# Mutating a minibinder against a tetratricopeptide repeat protein

The target was a tetratricopeptide repeat protein from *Succinimonas amylolytica*, possibly a single domain of it. Its largely helical site mixed aromatic and aliphatic side chains with polar and charged ones.

Target sequence: MYDESGCFNLGHLYINGHGVRQDYQQAGTYFEKACNLSNGSVCIFIGNLYADGQGVKQDYHQAKTYYEKACNLNYGLGCRYLGNLYENGEGVRQNYQTAKEYYGKACDLGHQGGCDIYRELKQKGY

Starting minibinder, 87 residues: MSIKEKLLERIAKAPIDEENYYLLLIIAYKIERFEKKGNEKLAKEILAAINKILDKYGEEAGKNPEKQKEMKEKLDEILDKIRKIKQ

This is the structural model for those sequences.
Amino acid sequence: MYDESGCFNLGHLYINGHGVRQDYQQAGTYFEKACNLSNGSVCIFIGNLYADGQGVKQDYHQAKTYYEKACNLNYGLGCRYLGNLYENGEGVRQNYQTAKEYYGKACDLGHQGGCDIYRELKQKGY
Amino acid sequence: MSIKEKLLERIAKAPIDEENYYLLLIIAYKIERFEKKGNEKLAKEILAAINKILDKYGEEAGKNPEKQKEMKEKLDEILDKIRKIKQ
């Protein structure tokens, strides 16, 4: 069983095809394992791959899942990106109140960008 | 060598903390997306901005938590600008 760094490194090898044949499904398997081993930064990285359709089919529902994992692991940037999905209605129904709540959580976790957006939405009456 | 590969090579050598490493990886893959869509100019501009950040913080962030936080804030700013481009 590989630890989180080993799982991430294997996923990265498969997504780039370095030393192995490029295999996006296998990359995704190892990235998911690394994220599940409580590395919120890897969860955010995977979420961005799905949000952009980079090496995988674009899928905002999957991006949301990975951002939720990161936010629940207290990675403020994960909460920030989750708020972005609700603000823009990407993979979810647009909801500024829910977005504000996630930006507030990002702020509470030390992410200054979350604080700034939270304040802006509050001033707009959300 | 692609613009993404130039960045990946540099971050492999940089003595930076784990969180900033993953932020740089995210940016590298966004650069690749711009390259593949034919927006080489934007990809080069992002790389230049990243190189300035690495020039300023790349050795200190591995050793100094305050510099780690400053670097993270700069990288977050670049990611926010990329998000607003709607490409």

All structures and binding effects described here were computed, not measured.

The starting binder engaged the site through two helices. On helix 2, Tyr22, Leu25, Ile26 and Tyr29 covered a patch around target Phe8 and Phe45, while Lys30 and Arg33 paired with target Asp52. Helix 4 faced target Arg80, Asn84 and His111. This design served as the first lead.

## p.Ile16Leu, p.Asp76Glu and p.Lys84Glu

In this binder, p.Ile16Leu, p.Asp76Glu and p.Lys84Glu together were predicted to boost binding. Binder positions 16 (loop) and 84 (helix 4) made no lasting contact before or after. On helix 4, the longer Glu76 kept the hydrogen bond to target His111 and added packing against it. Binder Asp80 also bonded to His111, while Ile26 and Lys30 lost their contacts with target Asn48. No mutation could be credited individually, and all three were carried into the current lead.

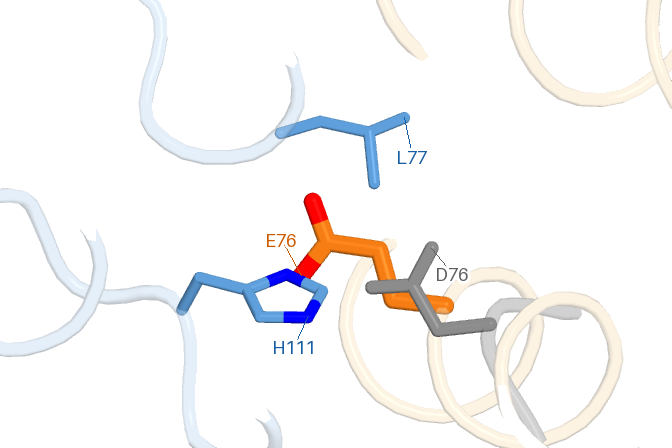
p.Asp76Glu near target Leu77 and His111, with the old side chain gray, the new one orange and target residues blue. In every panel, a dashed line is a polar contact in that particular model; some don't hold up in repeat predictions, and the text doesn't count them.

## p.Leu8Ala, p.Tyr22Ala and p.Arg83Ala

In terms of binding, p.Leu8Ala, p.Tyr22Ala and p.Arg83Ala presumably left the mutant on par with the current lead. Binder position 8, on helix 1, only grazed the target either way. Ala22 retained target Phe8 and Ser41 but lost Val42, and Ala83 gave up arginine's bonds to target Asn84 and Glu90. New contacts from helix 4 to target Tyr75 may have compensated. The lead was retained.

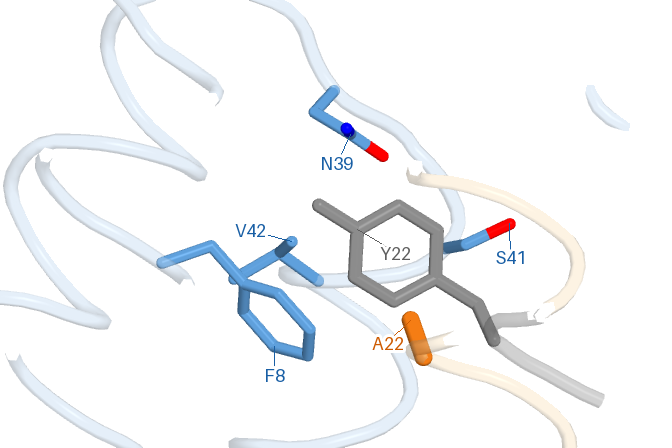
p.Tyr22Ala beside target Phe8, Ser41 and Val42.

## p.Ile26Thr

For p.Ile26Thr, the predicted consequence for complex formation was no real difference. Isoleucine had packed against target Ile44 and Phe45; the smaller, polar threonine met target Asn48 instead, and binder Lys30 regained its hydrogen bond there. The exchange apparently broke even and was not adopted.

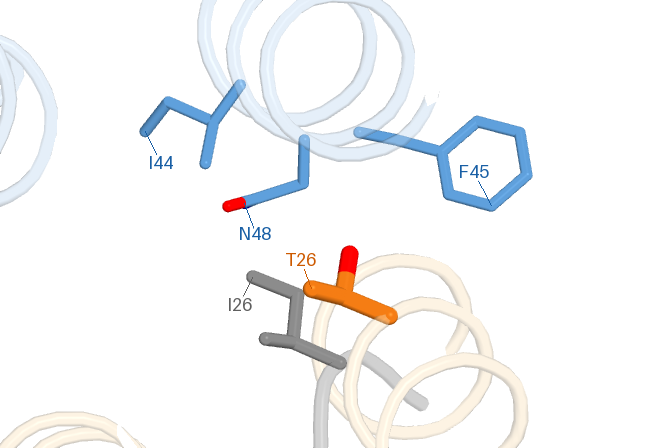
p.Ile26Thr among target Ile44, Phe45 and Asn48.

## p.Glu9Lys

With p.Glu9Lys applied, binding was presumably maintained. Neither side chain at this helix 1 position stayed in contact with the target, which probably explained the indifference to charge reversal. The lead stood.

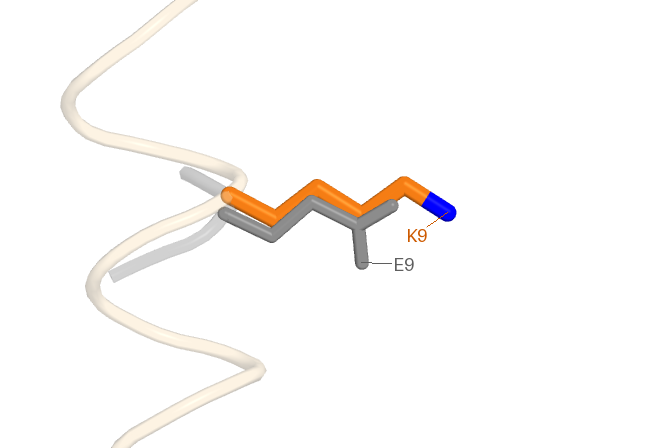
p.Glu9Lys, with no target residue near enough to draw.

## p.Ile26Val, p.Lys36His and p.Leu79Met

In this binder, p.Ile26Val, p.Lys36His and p.Leu79Met were predicted to reduce binding sharply. The shorter Val26 kept target Phe45 but lost Ile44, and position 36 on helix 2 remained out of contact. On helix 4, Met79 pressed against target Leu77 and Tyr81, which leucine had only brushed. Binder Glu18 lost its hydrogen bond to target Asn39. Methionine may have crowded the interface, but no single cause was isolated. The mutant was discarded.

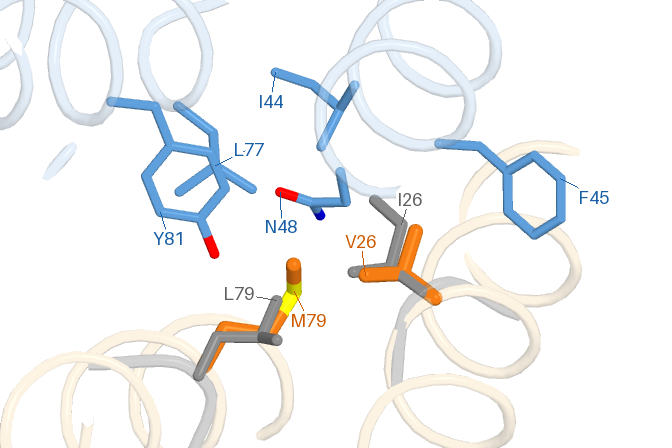
p.Ile26Val and p.Leu79Met with target Ile44, Phe45, Leu77 and Tyr81.

## p.Tyr22Phe

In terms of binding, p.Tyr22Phe presumably matched the current lead. The ring still covered target Phe8, Ser41 and Val42 and also reached Phe31 and Phe45. The hydroxyl therefore seemed dispensable, although the lead kept its tyrosine.

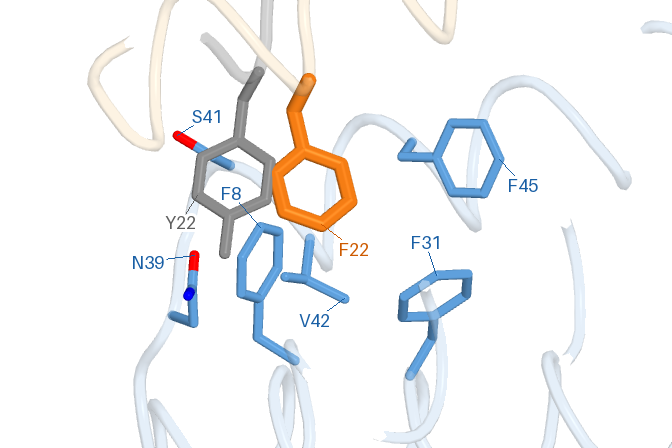
p.Tyr22Phe among target Phe8, Phe31, Ser41, Val42 and Phe45.

## p.Tyr22Ala

For p.Tyr22Ala alone, the predicted consequence for complex formation was a loss. Alanine touched target Phe8 and Ser41 but no longer reached Val42, suggesting that the ring supplied useful bulk. In the earlier triple mutant, the accompanying mutations may have masked this cost. Tyr22 stayed.

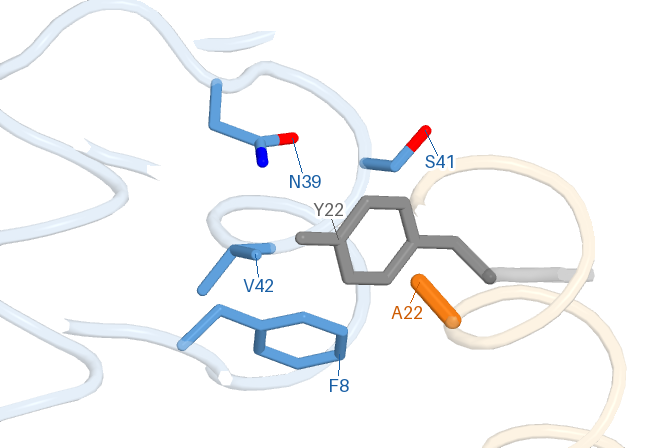
p.Tyr22Ala facing target Phe8, Ser41 and Val42.

## p.Lys86Leu

With p.Lys86Leu applied, binding was presumably reduced. This loop lysine had only skimmed target Asn88, and leucine found no steady partner. Far away, binder Arg33 lost packing against target Asp52, but the contacts offered no clear explanation. The mutation was dropped.

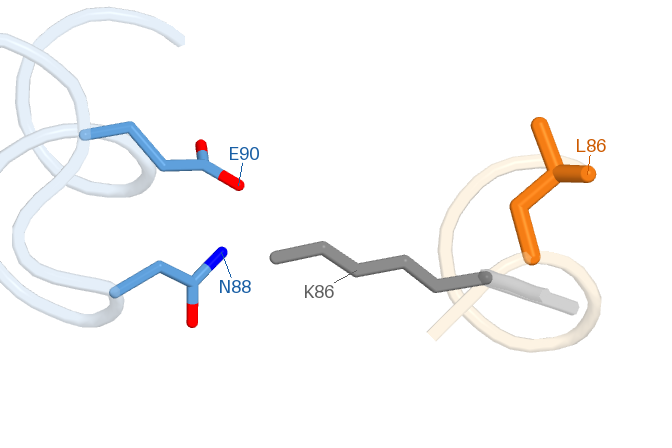
p.Lys86Leu near target Asn88 and Glu90.

## p.Asp80Tyr

In this binder, p.Asp80Tyr was predicted to weaken binding greatly. Aspartate had formed a salt bridge with target Arg80 and a hydrogen bond with His111; the bulky, neutral tyrosine merely lay against Arg80. Binder Tyr29 also lost hold of target Gln54. Packing apparently could not replace a well-placed negative charge, and Asp80 stayed.

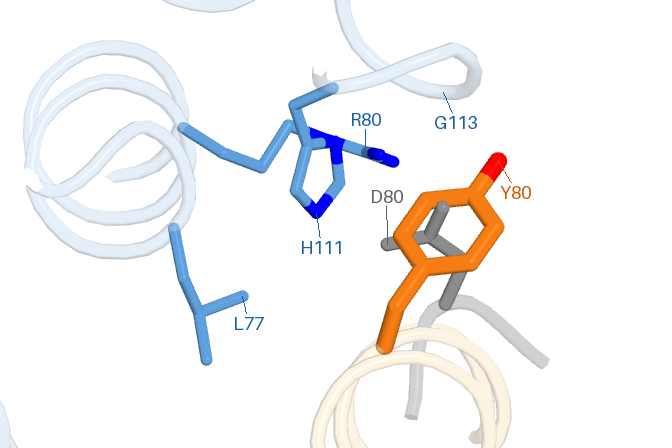
p.Asp80Tyr beside target Arg80 and His111.

## p.Glu32Arg

In terms of binding, p.Glu32Arg presumably made the mutant equal to the current lead. On helix 2, glutamate's hydrogen bond to target Gln54 gave way to glancing contact with Tyr24 and Gln54, so that bond seemed to contribute little. The lead was unchanged.

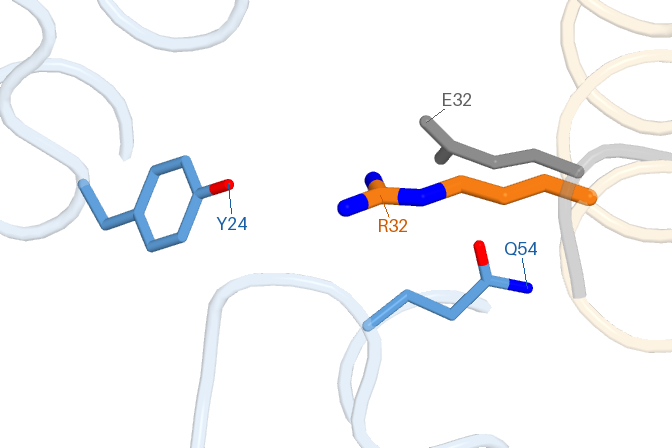
p.Glu32Arg near target Tyr24 and Gln54.

## p.Tyr21Arg, p.Tyr22Ala and p.Glu76Asp

For p.Tyr21Arg, p.Tyr22Ala and p.Glu76Asp, the predicted consequence for complex formation was a loss. Arg21, on helix 2, packed against target Phe8 as tyrosine had, but Ala22 held only target Ser41. Asp76 touched target His111 without hydrogen bonding. Since p.Tyr22Ala had been unfavorable alone, it could have accounted for the result. None was kept.

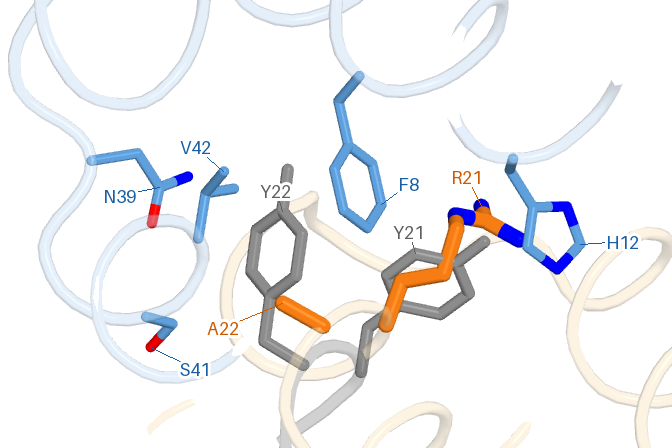
p.Tyr21Arg and p.Tyr22Ala with target Phe8, Ser41 and Val42.

## p.Tyr29Phe

With p.Tyr29Phe applied, binding was presumably maintained. Phenylalanine preserved the packing against target Ile15, Phe45 and Gln54 and the backbone hydrogen bond to Gln54, while adding Tyr24 and Leu49. None of this required a hydroxyl, which likely explained the tolerance. Tyr29 remained in the lead.

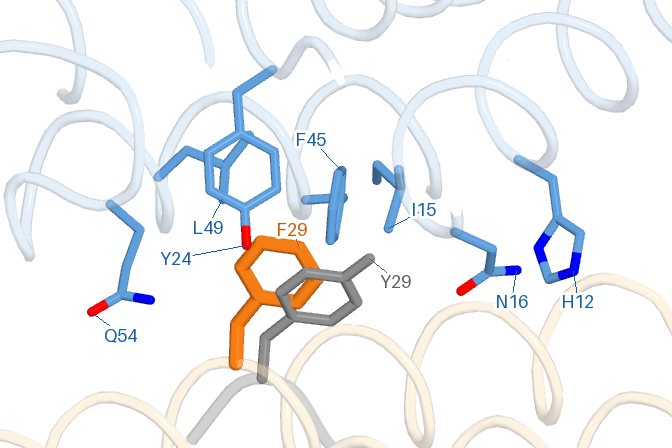
p.Tyr29Phe among target Ile15, Tyr24, Phe45, Leu49 and Gln54.

## p.Glu18Leu, p.Glu19Asp and p.Glu32Leu

In this binder, p.Glu18Leu, p.Glu19Asp and p.Glu32Leu, all on helix 2, were predicted to reduce binding. Leu18 removed a like charge near target Glu4 but sacrificed the hydrogen bond to Asn39. Position 19 still only brushed target Ser41 and Tyr75, and Leu32 could not bond to target Gln54. Placing leucines beside polar partners may have been costly, though the effects were not separated. The mutant was set aside.

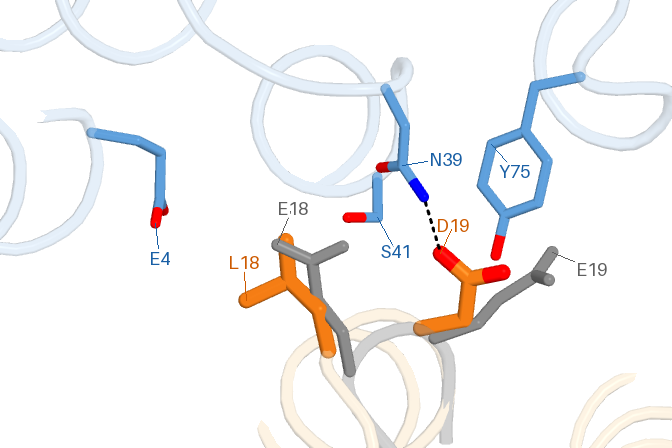
p.Glu18Leu and p.Glu19Asp near target Glu4, Asn39, Ser41 and Tyr75.

## p.Arg83Leu

In terms of binding, p.Arg83Leu presumably made the mutant superior to the current lead. Arginine had hydrogen bonded to target Asn84 and formed a salt bridge with Glu90. Leucine instead packed against target Arg80 and Tyr81. It plausibly supplied nonpolar contact, which alanine had been too short to offer, while removing a positive charge near target Arg80. This mutant became the current lead.

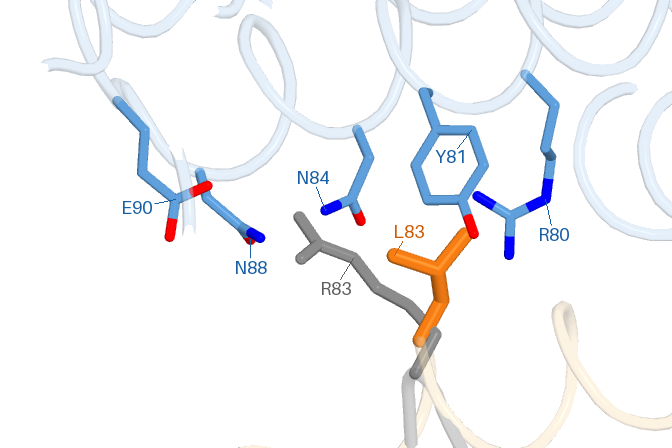
p.Arg83Leu with target Arg80, Tyr81, Asn84 and Glu90.

## p.Leu8Ile, p.Tyr21Ile and p.Glu76Asp

For p.Leu8Ile, p.Tyr21Ile and p.Glu76Asp, the predicted consequence for complex formation was no appreciable difference. Ile8 gained contact with target Asn16, and Ile21 settled against target Phe8, which tyrosine had only grazed in this lead. Asp76 again lost the hydrogen bond to target His111. These changes may have canceled out, and none was adopted.

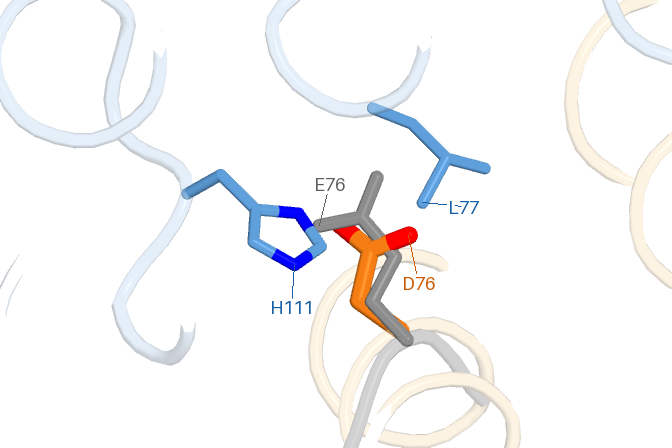
p.Glu76Asp near target Leu77 and His111.

## p.Ile26Thr with Leu83 present

With p.Ile26Thr applied to the current lead, binding was presumably enhanced. As before, threonine traded target Ile44 and Phe45 for Asn48, and binder Lys30 hydrogen bonded to Asn48. A small polar residue may have suited this amide, but the contacts did not explain why the same exchange had been neutral alongside binder Arg83. Thr26 was carried forward.

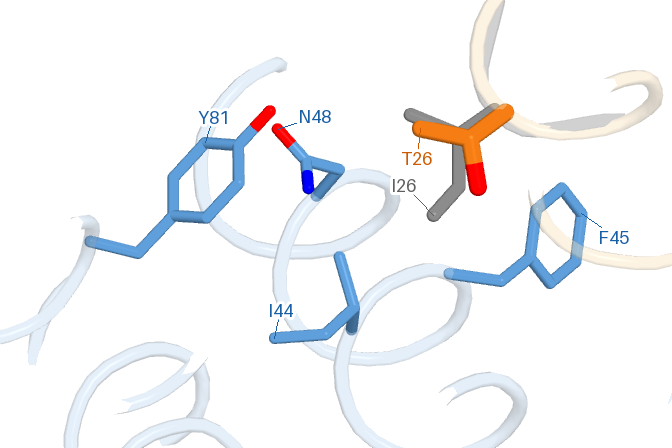
p.Ile26Thr with target Ile44, Phe45, Asn48 and Tyr81.

## p.Arg33Thr

In this binder, p.Arg33Thr was not predicted to alter binding appreciably. Arginine's packing and salt bridge with target Asp52 gave way to a hydrogen bond with Gln54. Binder Lys30 still paired with Asp52, perhaps making the arginine expendable. The lead was retained.

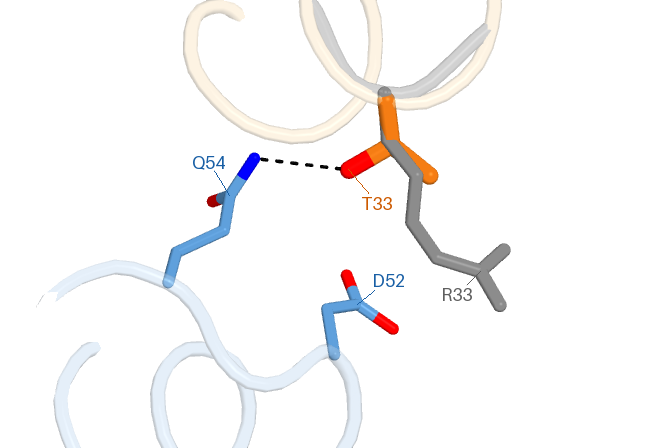
p.Arg33Thr near target Asp52 and Gln54, with the old binder overlaid on the new pose.

## The final design

The best design combined p.Ile16Leu, p.Ile26Thr, p.Asp76Glu, p.Arg83Leu and p.Lys84Glu. It was predicted to bind far better than the starting binder, with a confidently modelled interface.

Final sequence: MSIKEKLLERIAKAPLDEENYYLLLTIAYKIERFEKKGNEKLAKEILAAINKILDKYGEEAGKNPEKQKEMKEKLEEILDKILEIKQ

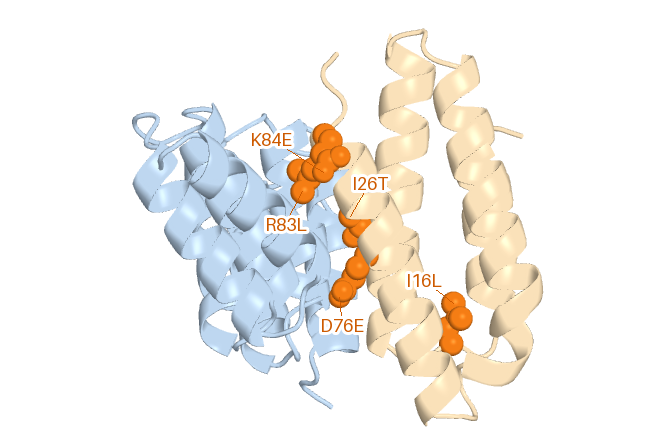
The final complex, with the target pale blue, the binder pale orange and side chains differing from the start as orange spheres.

## What the target favored

On binder helix 2, the predictions favored aromatic rings at positions 22 and 29, with or without a hydroxyl. These joined Leu25 in covering target Phe8, Val42, Phe45 and Leu49. Beside target Asn48, threonine was preferred at position 26, though only with Leu83 present, and Lys30 bridged Asn48 and Asp52. Positions 32 and 33 tolerated some substitution.

On helix 4, the predictions favored aspartate at position 80, facing target Arg80 and His111, and leucine at 83, against target Arg80 and Tyr81. Glutamate at 76 bonded well to His111, although its benefit was never isolated.

The clearest changes to avoid were replacing binder Asp80 with a bulky neutral ring, trimming Tyr22 to alanine and substituting leucine for Lys86. The combinations containing Met79 or Leu18 were also disfavored, without any single mutation being shown responsible.